Researcher: The target is a ChrR-like cupin domain-containing protein from Pseudomonadota: MNAAVMEQQPVLKVAAGMASQQDWFQCDDTFSMKVLSVDEARFSVEVLFKIKAGYRSGKHKHTCETHVYVVQGKVKNHTIGCTFGVGDYCYQPDDDIHDEEFLEDTIVYASYRGHKDTLVEFYDDDGKVCREFKVADFTAALQS

The starting minibinder is: VRDEELEQMSLDEIEAALDAIEDRVRGYKAASRLLLAVRRDVREQRDLGEPGLSVTSARRFILLYKEFGTDEPHYPV

Modelled complex:
């Protein structure tokens, strides 16, 4: 077996310790996260989000496939008219544009399966990109 | 602040930006701990006089908290 076969495994940056024992990375009074792992070479992020009830995201695009599982709470996707509660799985395709409302204090597990640095884009009233979230933003919040 | 603007920041500007974030994250246990780590990395870079990967994490940390300090923040949900 040559060394190239042994090195094909992705190298993840994984959070130290168990997620249940880690502090939430608090961003403000509304939003906190626990970054579970980041694979920068594969543009992939595993993360828990905690969002207070009442947050309305506004129009944004996932520039990658995103898999979301609702651990607690309730989220309405206004674009498709669907509400997701505890135990529900939401698939968000690459280039999907949606607008979400968090109807309760919510915790979700999200898996970003990216193909480039940018994972999420937000738009202003003129339709221009006004904010991007990249793989490196999750790396910056990783507690290793 | 945009990615390209962050790449132009001097070490002095980076330290000033981290100082501005410090009061914001006081009481946020994980964020404060990470702020101390990135601040240490910037100090080491300054002492060595070398450009390095350590200031990249400080720049990303600054960009992240620039958003959260606004009146209408976006989250990567």
């Amino acid at each position: 077996m040559n060394a190239a076969v042994m090195e094909q495994q992705p190298v993840l940056k994984v959070a130290a310790g168990m997620a249940s024992q880690q502090d939430w990375f608090q961003c403000d009074d509304t939003f906190s996260m626990k970054v579970l792992s980041v694979d920068e070479a594969r543009f992939s992020v595993e993360v828990l989000f905690k969002i207070k009830a009442g947050y309305r995201s506004g129009k944004h695009k996932h520039t990658c496939e995103t898999h979301v599982y609702v651990v607690q709470g309730k989220v309405k996707n206004h674009t498709i008219g669907c509400t997701f509660g505890v135990g529900d799985y939401c698939y968000q395709p690459d280039d999907d544009i949606h607008d979400e409302e968090f109807l309760e204090d919510t915790i979700v597990y999200a898996s970003y399966r990216g193909h480039k640095d940018t994972l999420v884009e937000f738009y202003d009233d003129d339709g221009k990109v006004c904010r991007e979230f990249k793989v490196a933003d999750f790396t910056a919040a990783l507690q290793s | 602040v945009r990615d390209e603007e962050l790449e132009q920041m001097s070490l002095d500007e980076i330290e000033a930006a981290l100082d501005a974030i410090e009061d914001r994250v006081r009481g946020y246990k994980a964020a404060s701990r990470l702020l101390l780590a990135v601040r240490r990395d910037v100090r080491e870079q300054r002492d060595l006089g070398e450009p390095g990967l350590s200031v990249t994490s400080a720049r990303r940390f600054i960009l992240l908290y620039k958003e959260f300090g606004t009146d209408e923040p976006h989250y990567p949900v």

Where do they meet?

Modeller: The binder's third and fourth helices lie against the target's Phe25 and its neighbours, while the binder's tail reaches among the target's Phe31, Phe49 and Ile51. All structures and outcomes here are computed predictions of the interface, not measurements.

Researcher: How do the binder mutations p.Lys29Arg and p.Val77Thr look together?

Modeller: Very poor: predicted binding deteriorates sharply, with no reliable pose. Binder Lys29 forms a salt bridge with target Asp23, and binder Val77 nestles against target Phe49, Ile51 and Phe102. Threonine's hydroxyl may suit that greasy pocket badly, but either mutation could be responsible.

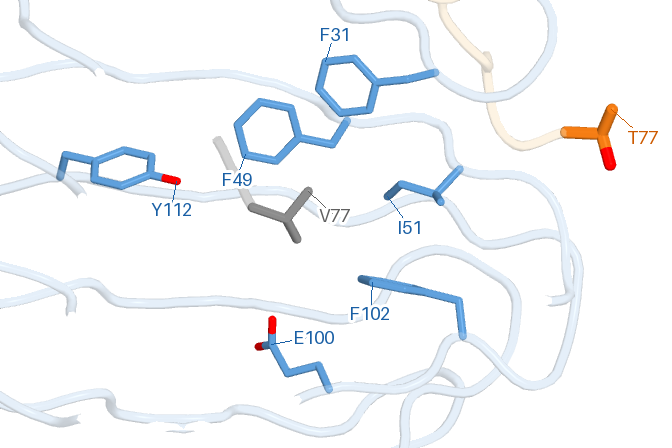
p.Val77Thr overlaid on the incumbent's pose near target Phe49 and Ile51, with the old side chain gray, the new orange and target residues blue. Only one of the repeated predictions is pictured each time, with dashes for its possible hydrogen bonds; the text counts only contacts that most of the models share.

Researcher: Does p.Leu64Phe with p.Pro73Thr gain or lose affinity against the incumbent, still the starting design?

Modeller: It loses predicted affinity. Phenylalanine keeps leucine's contacts with target Phe25 and Asp137 and adds Cys27 and Met33, but binder Phe68 loses target Phe31. Binder position 73 only grazes the target either way. The larger ring may displace a neighbour, though its effect isn't isolated.

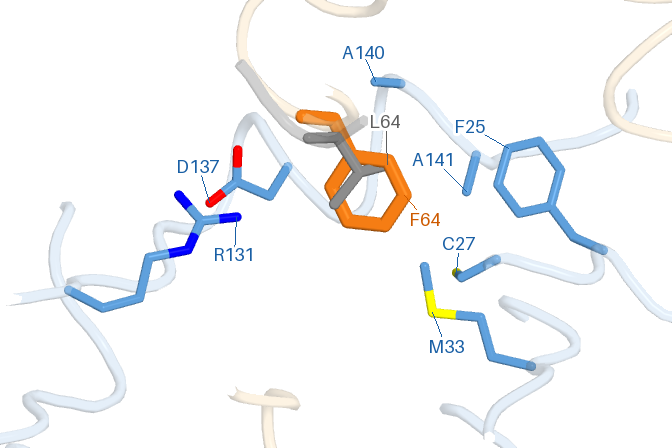
p.Leu64Phe near target Phe25, Cys27, Met33 and Asp137.

Researcher: Would p.Tyr28Arg with p.Val77His hurt binding?

Modeller: Yes, it's predicted to hurt badly, leaving no dependable pose. Binder Tyr28 rests on target Gln26 and Asp28. Losing that ring could matter, as could putting a larger, polar histidine in the valine's pocket.

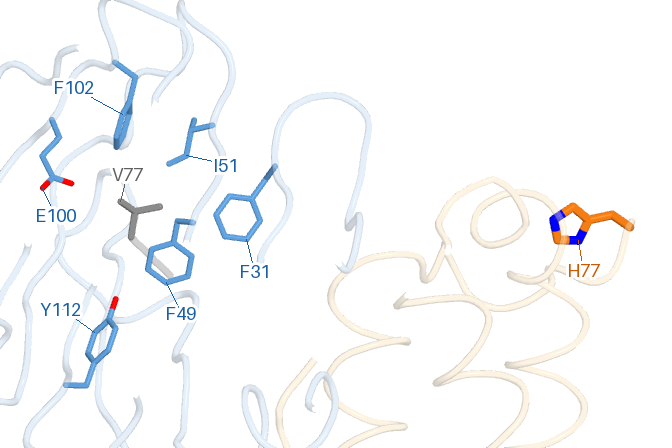
p.Val77His overlaid on the incumbent's pose near target Phe49, Ile51 and Phe102.

Researcher: Is the interaction likely to be reinforced by p.Arg24Lys with p.Pro76Asp?

Modeller: No, likely severely undermined, and the placement becomes uncertain. Binder Arg24 hardly reaches the target, whereas binder Pro76 sits among target Phe31, Phe49, Phe133 and Phe138, its backbone hydrogen-bonded to Tyr112. Burying a charge among those rings is the likelier problem.

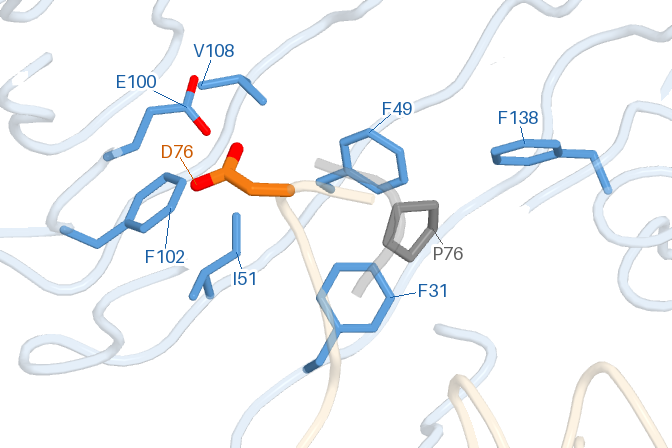
p.Pro76Asp overlaid on the incumbent's pose near target Phe31, Phe49 and Phe138.

Researcher: In what direction, if any, would p.Leu64Ile move binding?

Modeller: Downward, in the prediction. Isoleucine keeps target Phe25 but loses Asp137. It is as hydrophobic as leucine but branches closer to the backbone, so shape seems to matter here.

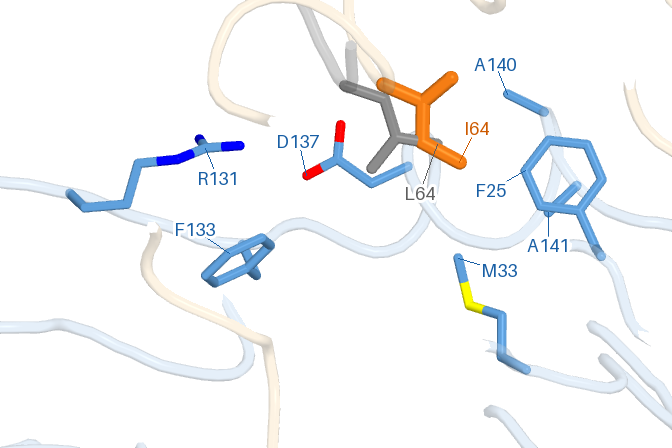
p.Leu64Ile near target Phe25 and Asp137.

Researcher: How does p.Tyr75Val look?

Modeller: Poor; predicted binding deteriorates. Tyrosine hydrogen-bonds to target Asp28 and lies against Thr30, Phe31 and Tyr55. Valine keeps the last two, adding Ile51 and a backbone bond to Tyr55, but gives up Asp28 and Thr30. Binder Pro76 and Val77 also shed contacts, suggesting that tyrosine helps seat the whole tail.

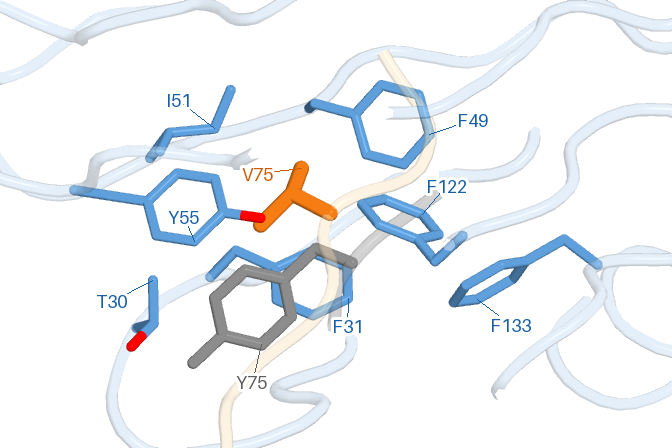
p.Tyr75Val near target Thr30, Phe31, Ile51 and Tyr55.

Researcher: Does p.Lys29His gain or lose affinity?

Modeller: It loses heavily in the prediction, with no trustworthy pose. Histidine is shorter and mostly uncharged, a poor substitute in the salt bridge to target Asp23. Without a pose, though, I can't say that the bridge explains the loss.

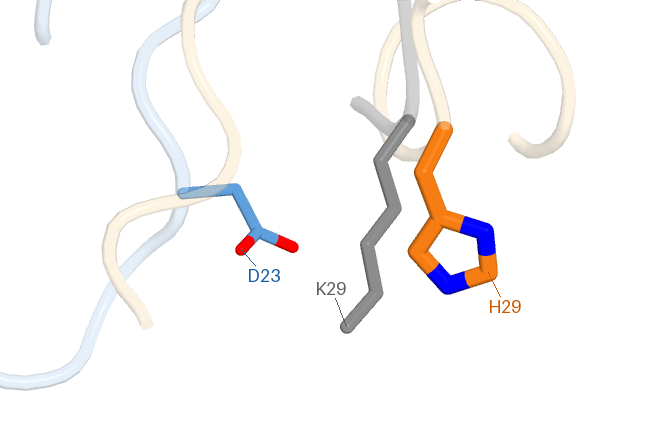
p.Lys29His overlaid on the incumbent's pose beside target Asp23.

Researcher: Would p.Tyr28Leu with p.Tyr75Phe hurt?

Modeller: Yes, severely, by prediction, and no convincing pose emerges. Both binder tyrosines touch target Asp28. Leucine removes one ring, and phenylalanine removes the hydroxyl that could bond to that aspartate from position 75. Their effects can't be separated.

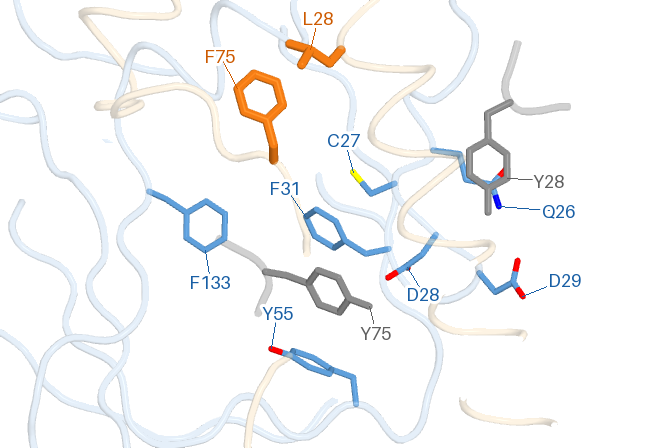
p.Tyr75Phe and p.Tyr28Leu overlaid on the incumbent's pose near target Gln26, Asp28 and Tyr55.

Researcher: Is p.His74Arg likely to reinforce the interaction?

Modeller: No, likely left much as is. Histidine touches target Phe122, Arg131 and Phe133, while arginine keeps only Phe122. The contacts don't explain why this costs so little. The incumbent stays.

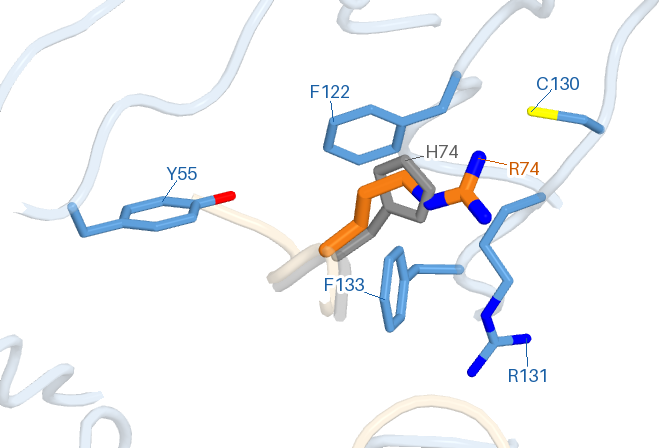
p.His74Arg near target Phe122, Arg131 and Phe133.

Researcher: Which way would p.Glu67Tyr with p.Val77Arg move binding?

Modeller: Far downward, as modelled, without a credible pose. Binder Glu67 touches target Phe133 and pairs with Arg131, a salt bridge tyrosine cannot make. Arginine brings a long, charged chain to the valine's hydrophobic pocket, which I suspect more, though neither mutation is isolated.

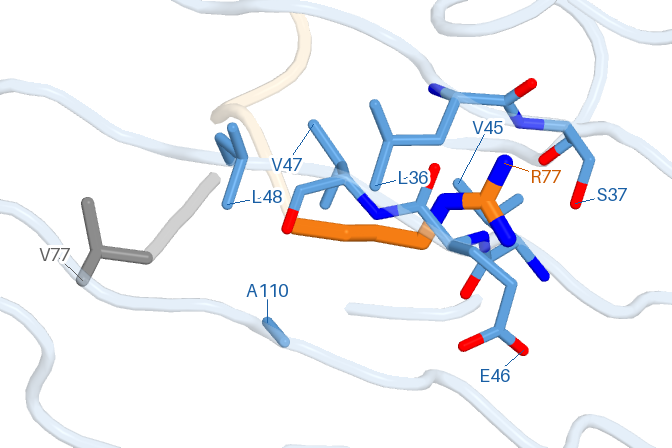
p.Val77Arg overlaid on the incumbent's pose near target Leu36, Val47 and Ala110.

Researcher: How does p.Gly52Ser with p.Tyr75Phe look?

Modeller: Very poor; predicted binding collapses and the pose is unreliable. Binder Gly52 has no lasting target contact, though its loop may need glycine's flexibility. Both candidates with binder Phe75 fare badly, which points toward the missing hydroxyl without proving it.

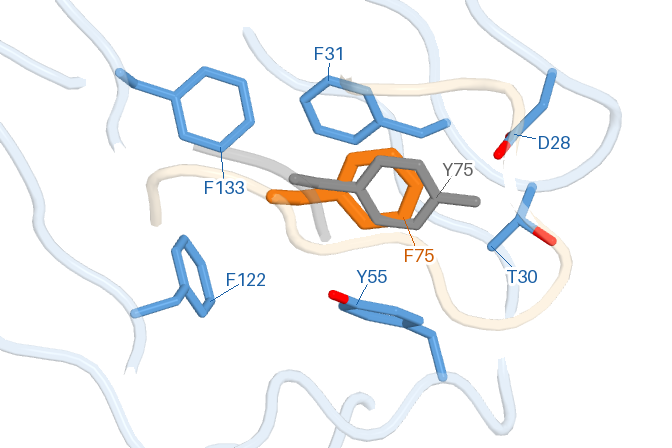
p.Tyr75Phe near target Asp28, Thr30, Phe31 and Tyr55.

Researcher: Does p.Arg24Gln with p.Tyr65Met gain or lose affinity?

Modeller: It gains predicted affinity and becomes the incumbent, so both mutations carry forward. Binder Arg24 only brushes target Cys27 and Asp28, and glutamine makes no lasting contact. Methionine keeps tyrosine's contact with target Phe25 but drops Cys27 and a hydrogen bond to the Gln26 backbone. These losses don't explain the gain, and neither mutation can take sole credit.

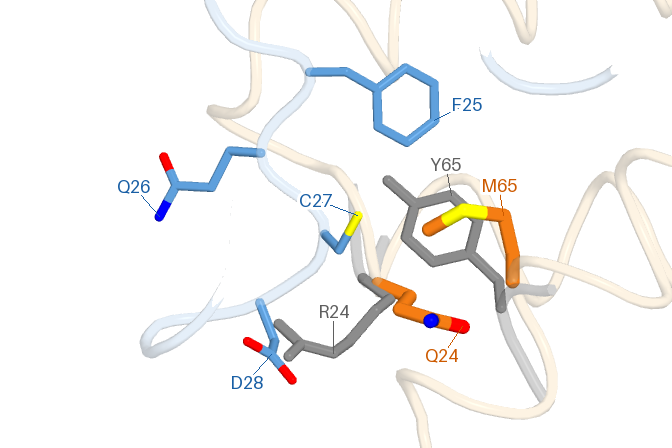
p.Tyr65Met and p.Arg24Gln near target Phe25, Gln26, Cys27 and Asp28.

Researcher: Would p.Glu67Phe hurt this incumbent?

Modeller: No, it's predicted to help greatly, and it carries forward. Glutamate's salt bridge with target Arg131 gives way to a ring lodged among target Phe25, Cys27, Phe31, Met33 and Phe133. Binder Arg59 also gains a salt bridge with target Glu40. Covering that hydrophobic patch probably outweighs the lost charge pair. The earlier tyrosine here came with p.Val77Arg, so it says little against aromatic rings.

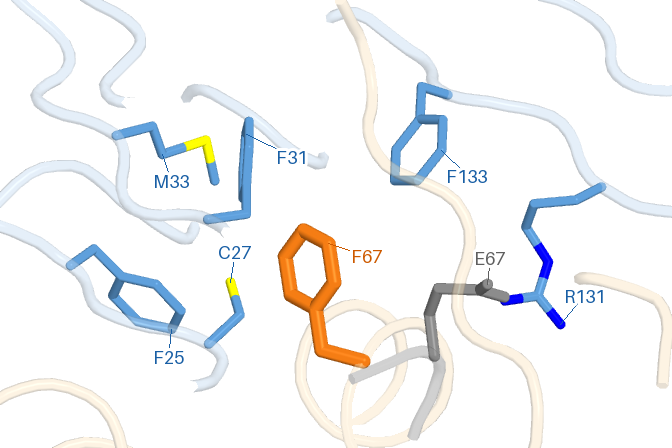
p.Glu67Phe near target Phe25, Cys27, Phe31, Met33, Arg131 and Phe133.

Researcher: Is p.Leu34Val with p.Lys66Arg likely to reinforce the new incumbent's interaction?

Modeller: No, likely greatly undermined, and the pose shifts. Valine still touches target Phe25, as leucine does. Binder Lys66, however, pairs with target Asp137, hydrogen-bonds to Arg131 and the Glu132 backbone, and lies against Phe133. Arginine holds none of these. Its broader tip may not fit, although the shorter valine could contribute.

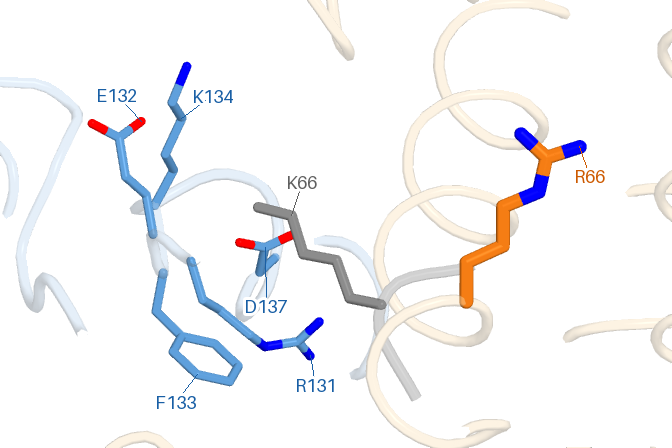
p.Lys66Arg near target Arg131, Glu132, Phe133 and Asp137.

Researcher: In what direction would p.Pro76Ile with p.Val77Leu move binding?

Modeller: Steeply downward, by prediction, with no firm placement. Binder Pro76 fits among target phenylalanines, and binder Val77 bonds through its backbone to target His60 and His62. Both replacements are hydrophobic, so greasiness alone seems insufficient. Size or proline's rigidity may matter too.

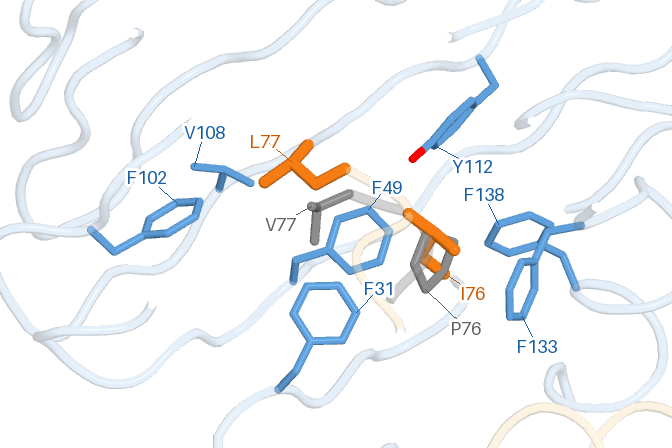
p.Val77Leu and p.Pro76Ile near target Phe31, Phe49, Tyr112 and Phe133.

Researcher: How does p.Tyr75Ile look?

Modeller: Poor; modelled binding deteriorates. Like valine, isoleucine touches target Phe31, Ile51 and Tyr55 but loses Thr30 and the bond to Asp28. Binder Val77 also loses target Phe31 and Ile51. Branched side chains apparently seat the tail less well than tyrosine.

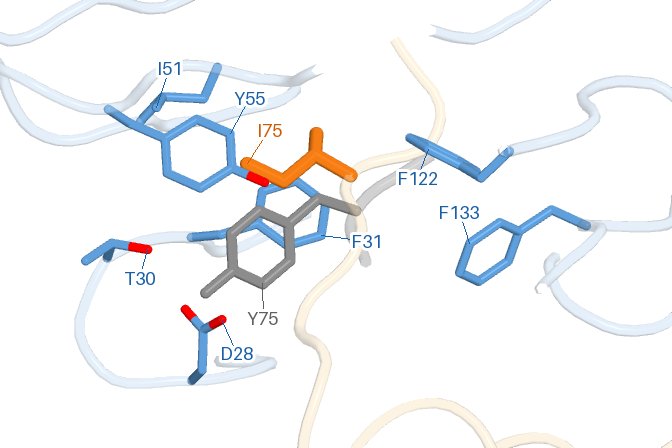
p.Tyr75Ile near target Asp28, Phe31, Ile51 and Tyr55.

Researcher: Does p.Tyr28Leu with p.Ala31Lys gain or lose affinity?

Modeller: It loses a great deal of predicted affinity. Binder Tyr28 now spans target Gln26, Cys27 and Asp28, and leucine holds none of them. Alanine sits against target Phe25, whereas lysine merely grazes Asp28, and binder Ala30 loses that ring too. Lysine may be too bulky there, but the lost tyrosine could matter as much.

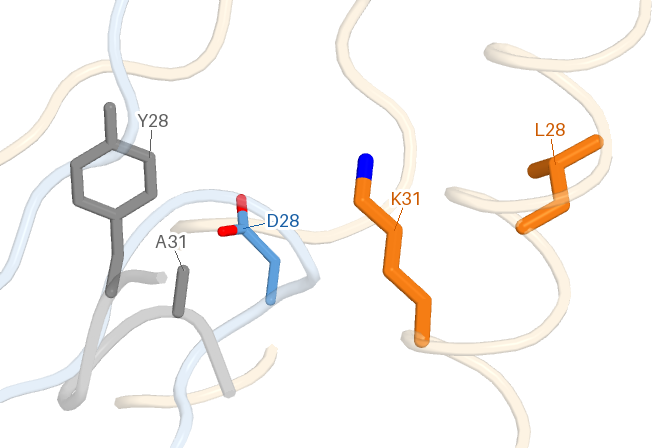
p.Tyr28Leu and p.Ala31Lys near target Asp28, with the old binder overlaid on the new pose.

Researcher: Would p.Lys29Pro with p.Ala30Pro hurt?

Modeller: No, likely no real effect, and the incumbent stays. Binder Pro30 keeps alanine's contact with target Phe25, while binder Pro29 gives up the salt bridge to target Asp23. So that bridge is dispensable in this pairing. Proline is often tolerated at the start of a helix, and new contacts from binder Arg2 to target Val129 and Cys130 may compensate.

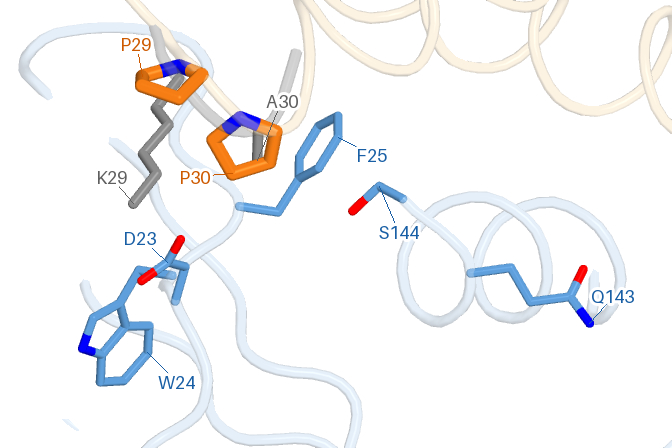
p.Ala30Pro and p.Lys29Pro near target Asp23, Trp24 and Phe25.

Researcher: Is p.Val1Thr with p.Lys29Leu likely to reinforce the interaction?

Modeller: No, likely badly undermined. Binder Val1 only skims target Arg131, and neither replacement makes a lasting contact. The bridge to target Asp23 goes, as does the one between binder Asp3 and target Lys134. Since the prolines manage without the first, its loss is at most a partial explanation.

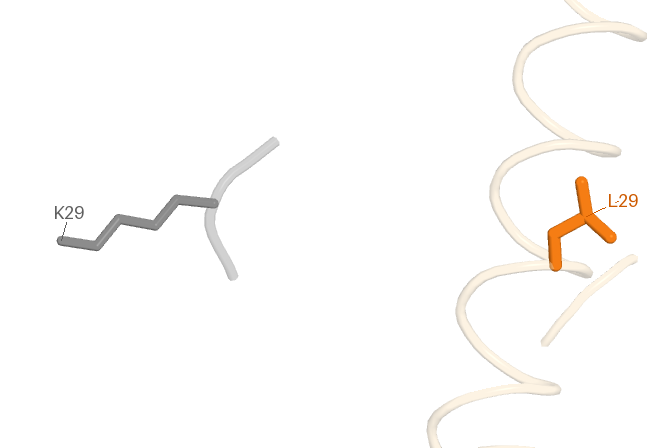
p.Lys29Leu, with the old binder overlaid on the new pose and no target residue near enough to draw.

Researcher: Which design comes out best overall?

Modeller: The one carrying p.Arg24Gln, p.Tyr65Met and p.Glu67Phe, predicted to bind far better than the start, with a confidently modelled interface: VRDEELEQMSLDEIEAALDAIEDQVRGYKAASRLLLAVRRDVREQRDLGEPGLSVTSARRFILLMKFFGTDEPHYPV

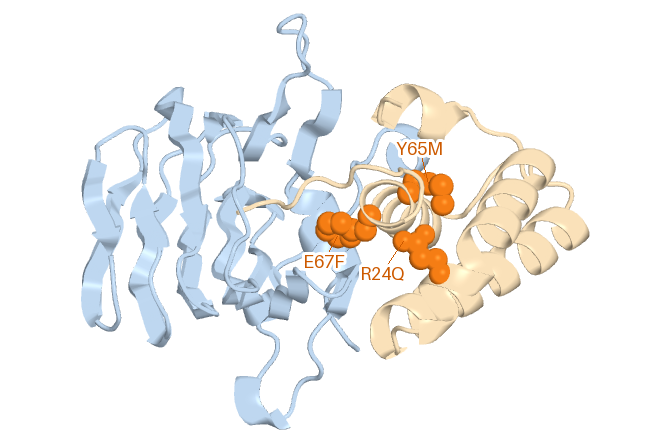
The final complex, with the target pale blue, the binder pale orange and side chains differing from the start as orange spheres.

Researcher: What does this target want from a binder?

Modeller: The predictions favor covering the hydrophobic patch around target Phe25, Phe31 and Met33, most clearly with phenylalanine at binder position 67. Binder Ala30, Ala31, Leu34 and Leu63 also surround target Phe25. In the tail, they favor Tyr75, with its ring and bond to target Asp28, followed by compact, nonpolar Pro76 and Val77. Around the edge, they favor keeping binder Tyr28, Lys66 opposite target Asp137, and Lys29 opposite target Asp23, although the proline pair is tolerated. Binder position 74 accepts histidine or arginine.

They disfavor valine or isoleucine at binder position 75, histidine at 29 and, in the starting design, isoleucine at 64. Polar, charged or larger residues at 76 and 77 also look best avoided, as does lysine at 31, though that evidence comes only from paired mutations.